# Substitutions in an antibody Fv against a Ner winged helix-turn-helix domain

The surface this antibody Fv covers is made of helices and their adjoining loops, with charged side chains set among polar and nonpolar ones. It belongs to a Ner winged helix-turn-helix DNA-binding domain-containing protein from Neisseriaceae.

Target sequence: MHPEMIKAALRMAGYTLADVAREHQVGESSVRLALRRPSVSGERAIACVMKKPLHELWPDRWTTDGKRIRPRWAHLYKE

Starting Fv: VH: QVQLVQSGAEVKKPGASVKVSCKASGYTFTSYVMHWVRQAPGQGLEWMGYIYPKDGITKYNEKFRGKATMTSDTSASTAYMELSSLRSDDTAVYYCARLEPGRTGLAYWGQGTTVTVSS VL: DIVMTQSPSTLSASVGDRVTITCKASQDVFYFLAWYQQKPGKAPKLLISDANSLQSGVPSRFSGSGSGTEFTLTISSLQPDDFATYFCQQFVGGRLTFGQGTKLEIK

This is the structural model for those sequences.
């Protein structure tokens, strides 16, 4: 899903990125990062708030059965 | 070491109010939400809501809106939950608890505060 | 609200048995599910987060599985210390709901 569509859906649900971070006790930067780059903790928090499977939001980061896909730039992002 | 220490047991009459405290230590109090969960005698667990001490933002389970009021005192690292207009079915153990960051579960729990409302 | 339904309500087993407790969600909770153990007079103890992630200090005989709407907690070889009530809990959409509990009685 395009980052702007995710932000719009969160806003329509009444959530800011800060609200998502607070509720899931993850860094706000991790939530913001998930919109552009791989961030497991940020992705989980957004998917939980949006009530959507991870693969629907990020089909190139997650399989349909919920497994993590290593992106080709994974060496730049350590968990 | 994260520790949540709650105030002692309370016995109240119907119509009264009670304020339960939860003193936190071993972490930065303002950086984490504090959840409140109740358990009526012989019953399961019910989530009541949370407070974020940094800015006082609260979220309530709708069932407890108007019944429970969650506040905090950052200088004392203490969260509070006040119950108003007590009824006999408010008799329960009330817990404060904190999430494991980035996880689903409440990893840290207070010892519980028994509130008994006797008619 | 998302309703969490546990089965069985009560389970009797002997030391050494393999025990399985089931939790069903009324809506998709993906893998955002936790399991707790609670002994009488004590606060709940978190056993498993995110469906299958074992908490530090929890014995390896405990395991969790499942995703979506159906989850299981398994105790591979029941010990006397495992006599307790077990709860599942979901955290989707910013609200927590708990199962009604499963009381595990050791014969």
């Amino acid at each position: 899903m395009h980052p702007e569509m995710i932000k719009a859906a969160l806003r329509m649900a009444g959530y800011t990125l800060a609200d998502v971070a607070r509720e899931h006790q993850v860094g706000e930067s991790s939530v913001r990062l998930a919109l552009r780059r791989p961030s497991v903790s940020g992705e989980r928090a957004i998917a939980c708030v949006m009530k959507k499977p991870l693969h629907e939001l990020w089909p190139d980061r997650w399989t349909t059965d919920g497994k993590r896909i290593r992106p080709r730039w994974a060496h730049l992002y350590k968990e | 070491q994260v520790q949540l220490v709650q105030s002692g047991a309370e016995v109240k009459k119907p119509g009264a109010s009670v304020k339960v405290s939860c003193k936190a230590s071993g972490y930065t109090f303002t950086s984490y939400v504090m959840h409140w969960v109740r358990q009526a005698p012989g019953q399961g667990l019910e989530w009541m809501g949370y407070i974020y001490p940094k800015d006082g933002i609260t979220k309530y389970n709708e069932k407890f809106r108007g019944k429970a009021t969650m506040t905090s005192d950052t200088s004392a690292s203490t969260a509070y939950m006040e119950l108003s207009s007590l009824r006999s079915d408010d008799t329960a153990v009330y817990y404060c608890a904190r999430l494991e960051p980035g996880r689903t579960g409440l990893a840290y729990w207070g010892q519980g505060t028994t509130v008994t409302v006797s008619s | 609200d998302i309703v969490m339904t546990q089965s069985p309500s009560t389970l009797s087993a002997s030391v050494g048995d393999r025990v399985t407790i089931t939790c069903k969600a009324s809506q998709d909770v993906f893998y955002f599910l936790a399991w707790y153990q609670q002994k009488p007079g004590k606060a709940p103890k978190l056993l498993i987060s995110d469906a299958n992630s074992l908490q530090s200090g929890v014995p390896s005989r405990f395991s969790g599985s499942g995703s979506g709407t159906e989850f299981t907690l398994t105790i591979s070889s029941l010990q006397p210390d495992d006599f307790a009530t077990y709860f599942c809990q979901q955290f989707v959409g910013g609200r927590l709901t708990f199962g009604q509990g499963t009381k595990l009685e050791i014969k």

All structures and outcomes here are computed, with nothing measured in the lab. Binder residues carry VH or VL, target residues have no prefix, and numbering runs sequentially along each chain instead of following an antibody scheme. Each round is built on, and compared with, the best design so far, called the parent.

## Round 1: VH P101S

VH P101S is predicted to leave the Fv binding less tightly. The CDR-H3 proline rests against Q25, whereas serine hydrogen-bonds to the Q25 backbone, and VH Y50 loses its hydrogen bond to R22. The new bond may not repay the loss of proline's packing and rigidity.

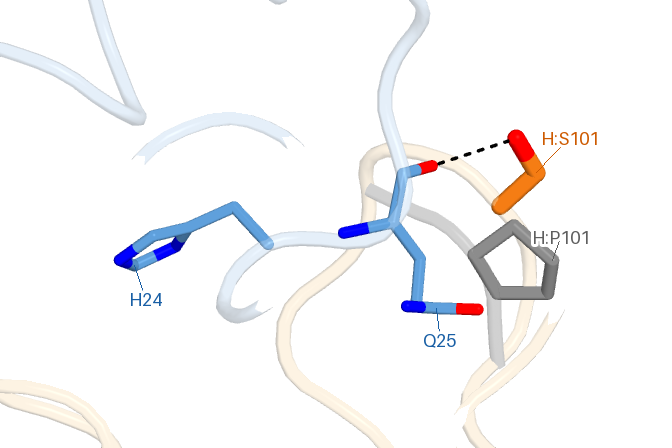
VH P101S beside target H24 and Q25, with the old side chain gray, the new one orange and target residues blue. In every panel, a dashed line is a polar contact in that particular model; only those that persist from model to model count as bonds in the text.

## Round 2: VH Y52R/VL V92A

The computed outcome of VH Y52R/VL V92A is a loss of affinity. In the parent, the CDR-H2 tyrosine lies against R22 and the CDR-L3 valine against C48 and K51. The variant has no reliable placement on the target, and this round cannot apportion the loss between the substitutions.

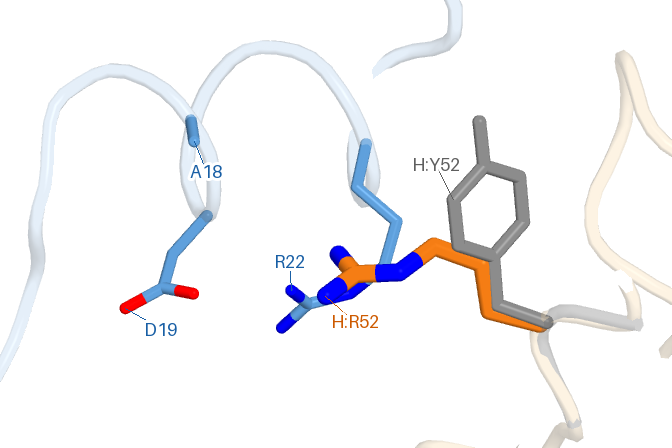
VH Y52R, laid onto the parent's pose, with target A18, D19 and R22.

## Round 3: VH Y32S/VL G94H

Relative to the parent, VH Y32S/VL G94H lowers predicted affinity. The CDR-H1 serine keeps tyrosine's contact with Q25 and adds a hydrogen bond. Where the CDR-L3 glycine only grazes Y15 and E23, histidine packs against both and bonds to Y15. VL Y31 and VL F32 also reach H55 and A47, respectively, but VH G102 and VL F32 let go of R44, which may outweigh these gains.

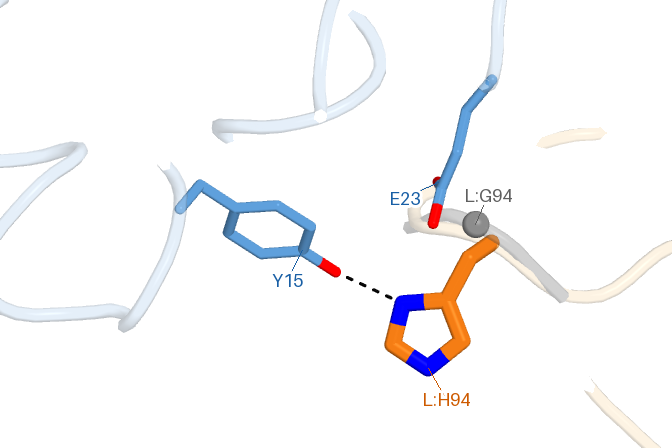
VL G94H with target Y15 and E23.

## Round 4: VH K59Y/VL D50Y

After VH K59Y/VL D50Y, predicted binding is sharply reduced. The parent's CDR-H2 lysine forms a salt bridge with E23 and a hydrogen bond with Y15, while its CDR-L2 aspartate pairs with R44. Tyrosine supplies neither charge, a plausible cause, though the variant's pose is uncertain and neither substitution is tested alone.

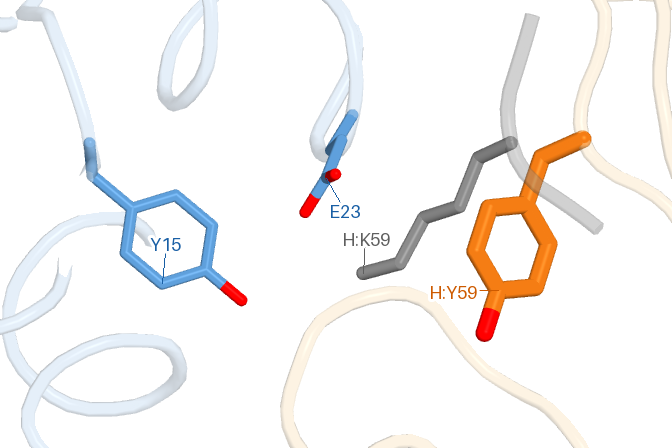
VH K59Y with target Y15 and E23.

## Round 5: VH Y52R

The Fv bearing VH Y52R alone is expected to engage the target far less tightly than the parent. Tyrosine's packing on R22 gives way to no dependable pose, probably because one arginine now faces another. This substitution evidently does harm without VL V92A.

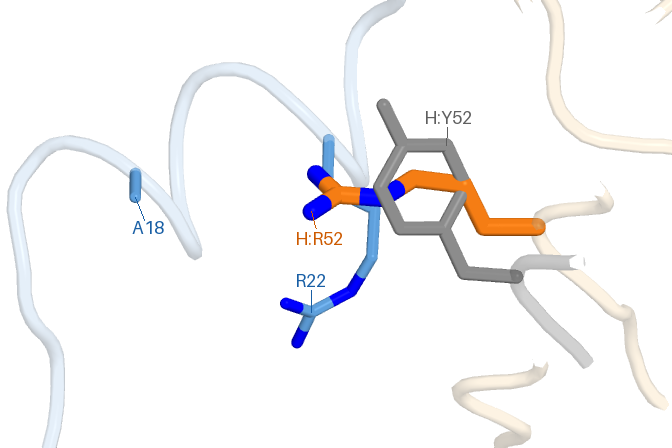
VH Y52R with target A18 and R22.

## Round 6: VH R103D/VL Y31E

VH R103D/VL Y31E leaves the modelled hold looser. The CDR-H3 arginine only brushes R44, and aspartate finds no lasting partner. In CDR-L1, glutamate keeps tyrosine's contact with L54 but not with R44. VL F32 gains A47, while VH G102 loses its bond to R44. Simply adding acids near that arginine appears insufficient.

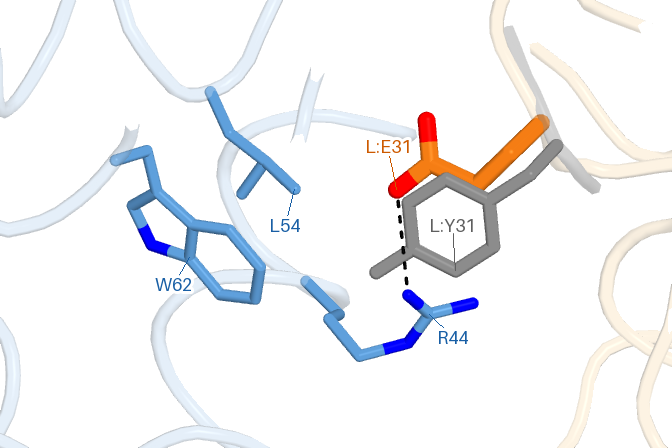
VL Y31E with target R44, L54 and W62.

## Round 7: VH T104E/VL G93A

VH T104E/VL G93A is predicted to weaken binding. The CDR-H3 threonine scarcely meets R44, whereas glutamate packs against H24 and hydrogen-bonds to it. The CDR-L3 alanine retains glycine's backbone bond with C48 and adds contact with K51. However, the backbone bond between VH G102 and H24 disappears, perhaps a poor trade.

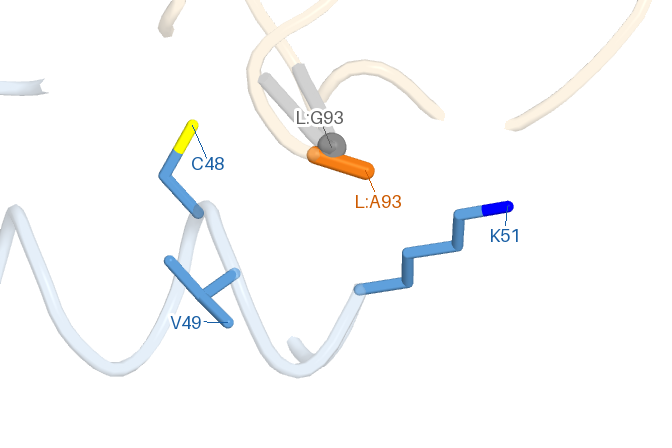
VL G93A with target C48, V49 and K51.

## Round 8: VL F91G

The outcome of VL F91G is a loss in computed affinity. This CDR-L3 ring sits on H24, while glycine makes only glancing contact with C48. VH G102 and VL F32 both lose R44, suggesting that the ring also supports the neighbouring loops.

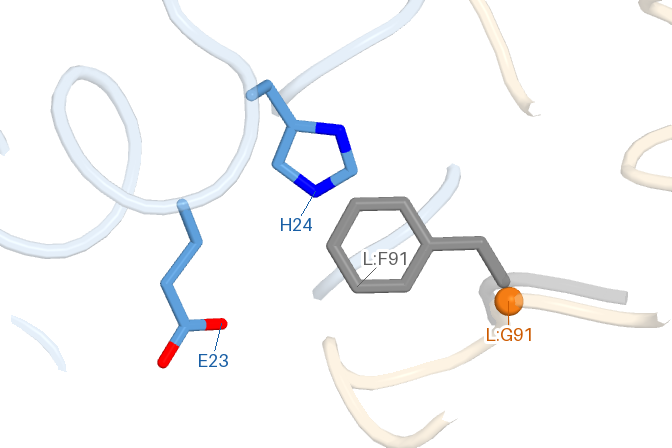
VL F91G with target E23 and H24.

## Round 9: VL F32D

With the parent as baseline, VL F32D greatly lowers predicted affinity. The CDR-L1 phenylalanine covers R44 and C48, and the aspartate variant cannot be placed with confidence. Despite the nearby positive charge, this position seems to need a broad nonpolar face.

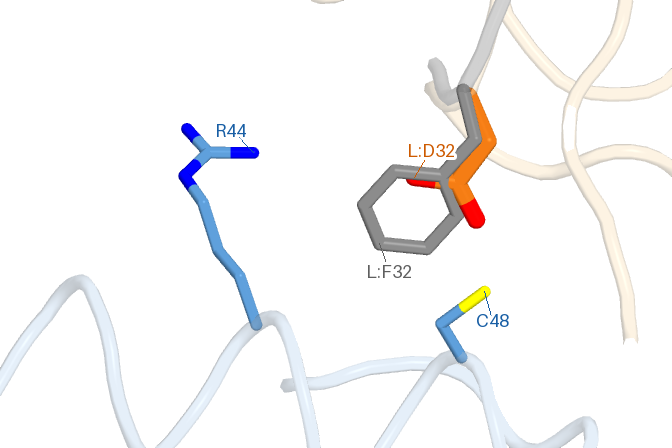
VL F32D with target R44 and C48.

## Round 10: VH I57S/VL V92A

Modelled binding after VH I57S/VL V92A is much reduced. The CDR-H2 isoleucine leans on R22, and the valine on C48 and K51; with both shortened, no convincing pose emerges. Lost nonpolar packing is a likely cause, though the share of each is unknown. The starting Fv remains the parent.

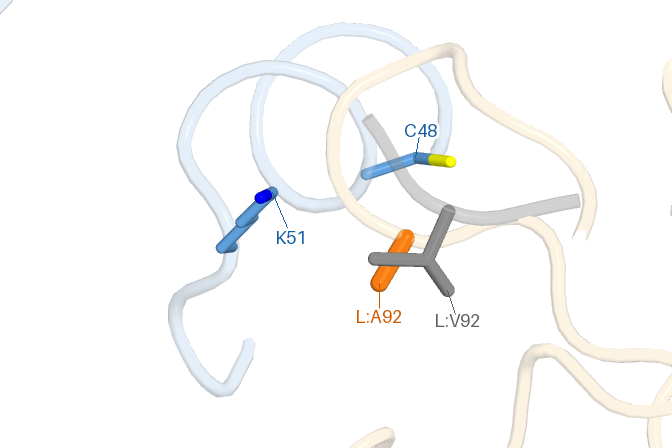
VL V92A with target C48 and K51.

## Round 11: VH I57F/VL A51D

The Fv bearing VH I57F/VL A51D is predicted to engage the target more tightly than the parent. Phenylalanine takes over isoleucine's packing on R22, offering a flat ring of the kind that suits arginine. In CDR-L2, alanine has no stable contact, but aspartate forms a salt bridge with R44. Either could account for the gain, and both are carried forward.

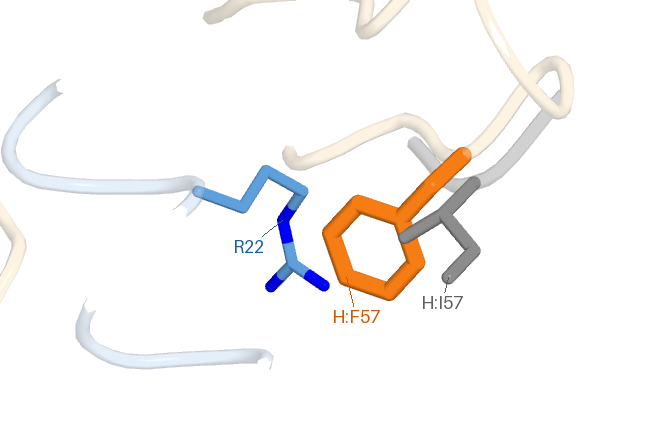
VH I57F with target R22.

## Round 12: VL G94N

VL G94N loosens the computed hold relative to the new parent and is dropped. Like glycine, asparagine only skims Y15 and E23. VL Y31 and VL F32 gain contacts with L54, but VH Y50 loses E23 and VH K59 loses its bond to Y15. A side chain here may unsettle the surrounding fit, which would also be consistent with round 3.

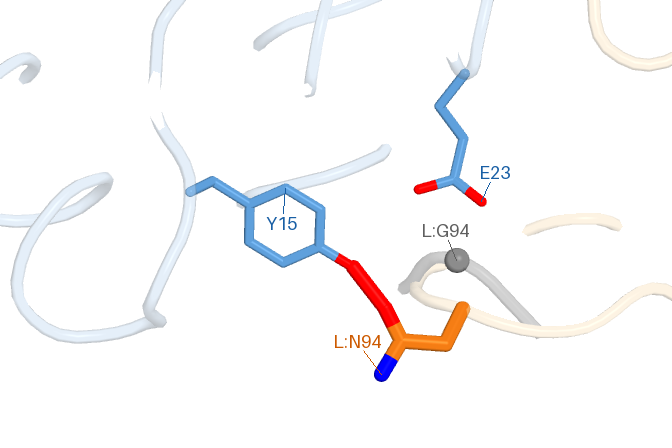
VL G94N with target Y15 and E23.

## Round 13: VH Y52D/VH R103K

VH Y52D/VH R103K is expected to leave the Fv binding more tightly, and both substitutions join the parent. Aspartate preserves tyrosine's packing on R22 and adds a salt bridge, and VH D55 now pairs with R22 too. Lysine, like the parent's arginine, hardly reaches H24. Charge complementarity at R22 would explain both this result and round 5, although the aspartate is never tested alone.

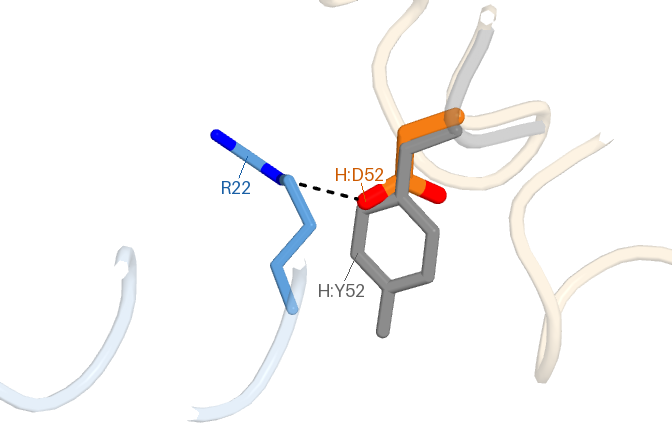
VH Y52D with target R22.

## Round 14: VL F32W

The predicted outcome of VL F32W is improved binding, and it is carried forward. Tryptophan keeps phenylalanine's contacts with R44 and C48 and extends to A47. VL Y31 gains a bond to the L54 backbone and VL V92 settles on C48, while VH P101 leaves Q25 and VL F91 leaves H24. A larger ring probably covers this helix better, in keeping with the cost of aspartate in round 9.

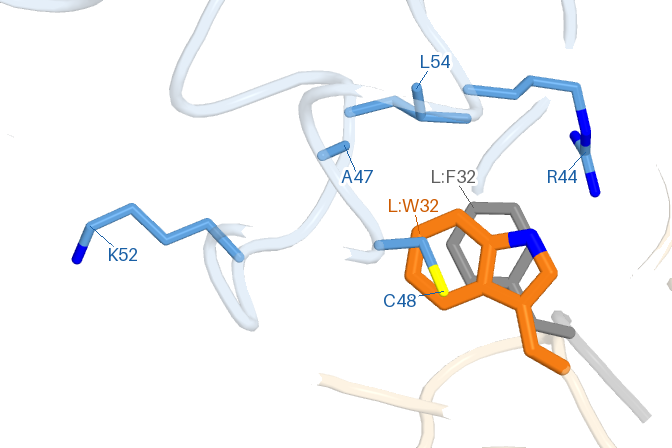
VL F32W with target R44, A47, C48, K52 and L54.

## Round 15: VH F57E

Against the parent, VH F57E lowers computed affinity, so phenylalanine stays. Glutamate lies on R22 as the ring does but forms no salt bridge, and VL Y31 picks up P53. With VH D52 and VH D55 already pairing with R22, another acid may offer less than an aromatic surface.

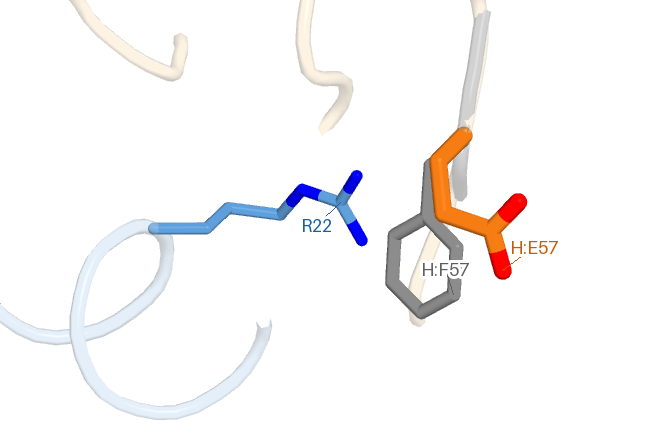
VH F57E with target R22.

## Round 16: VL F30Q/VL Y31W

After VL F30Q/VL Y31W, predicted binding is greatly reduced, and the parent stands. The CDR-L1 phenylalanine spans K51, K52 and P53; glutamine packs only on P53 and bonds to the K52 backbone. Tryptophan stays on L54 but lacks tyrosine's bond to that backbone and its contact with G66. VL V92 loses C48 as VL F91 regains H24. A poorer fit along this target loop is the likely cause, though neither substitution can be singled out.

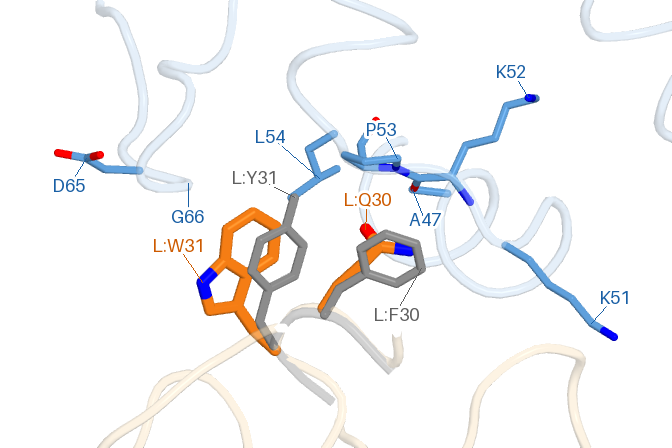
VL F30Q/VL Y31W with target residues including K51, K52, P53, L54 and G66.

## The resulting Fv and its target

The best design comes from round 14 and carries VH Y52D/VH I57F/VH R103K/VL F32W/VL A51D. It is predicted to bind far better than the starting Fv, with a confidently modelled interface.

Final Fv: VH: QVQLVQSGAEVKKPGASVKVSCKASGYTFTSYVMHWVRQAPGQGLEWMGYIDPKDGFTKYNEKFRGKATMTSDTSASTAYMELSSLRSDDTAVYYCARLEPGKTGLAYWGQGTTVTVSS VL: DIVMTQSPSTLSASVGDRVTITCKASQDVFYWLAWYQQKPGKAPKLLISDDNSLQSGVPSRFSGSGSGTEFTLTISSLQPDDFATYFCQQFVGGRLTFGQGTKLEIK

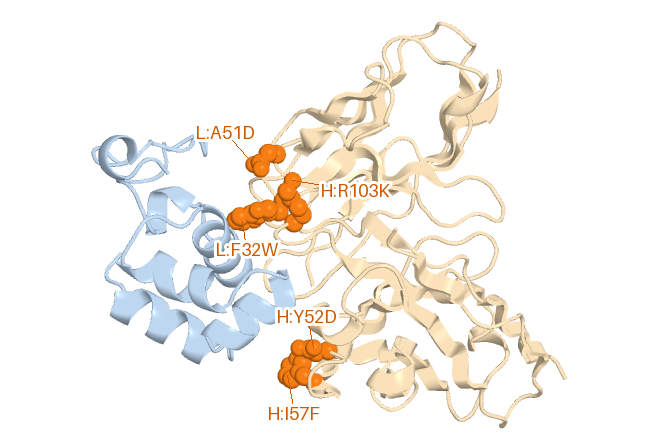
The whole final complex, with the target pale blue, the binder pale orange and side chains that differ from the start as orange spheres.

The predictions favor a binder that meets both R22 and R44 with well-placed acid and an aromatic ring. R22 takes VH D52 and VH D55 alongside VH F57, while R44 takes VL D51 alongside VL W32, the only retained substitution tested alone.

Around these, they favor keeping a positive charge at VH 59 for E23, a ring at VL 91, and the aromatic VL F30 and VL Y31 along K51 to L54. Backbone bonds from VH V33 and VH G102 to the H24 and Q25 stretch, and from VL G93 to C48, complete the interface, with proline preferred at VH 101 and glycine at VL 94.

They argue against arginine at VH 52, against acids replacing the rings at VL 32 or VH 57, and against gaining a side-chain hydrogen bond at the expense of established contacts nearby.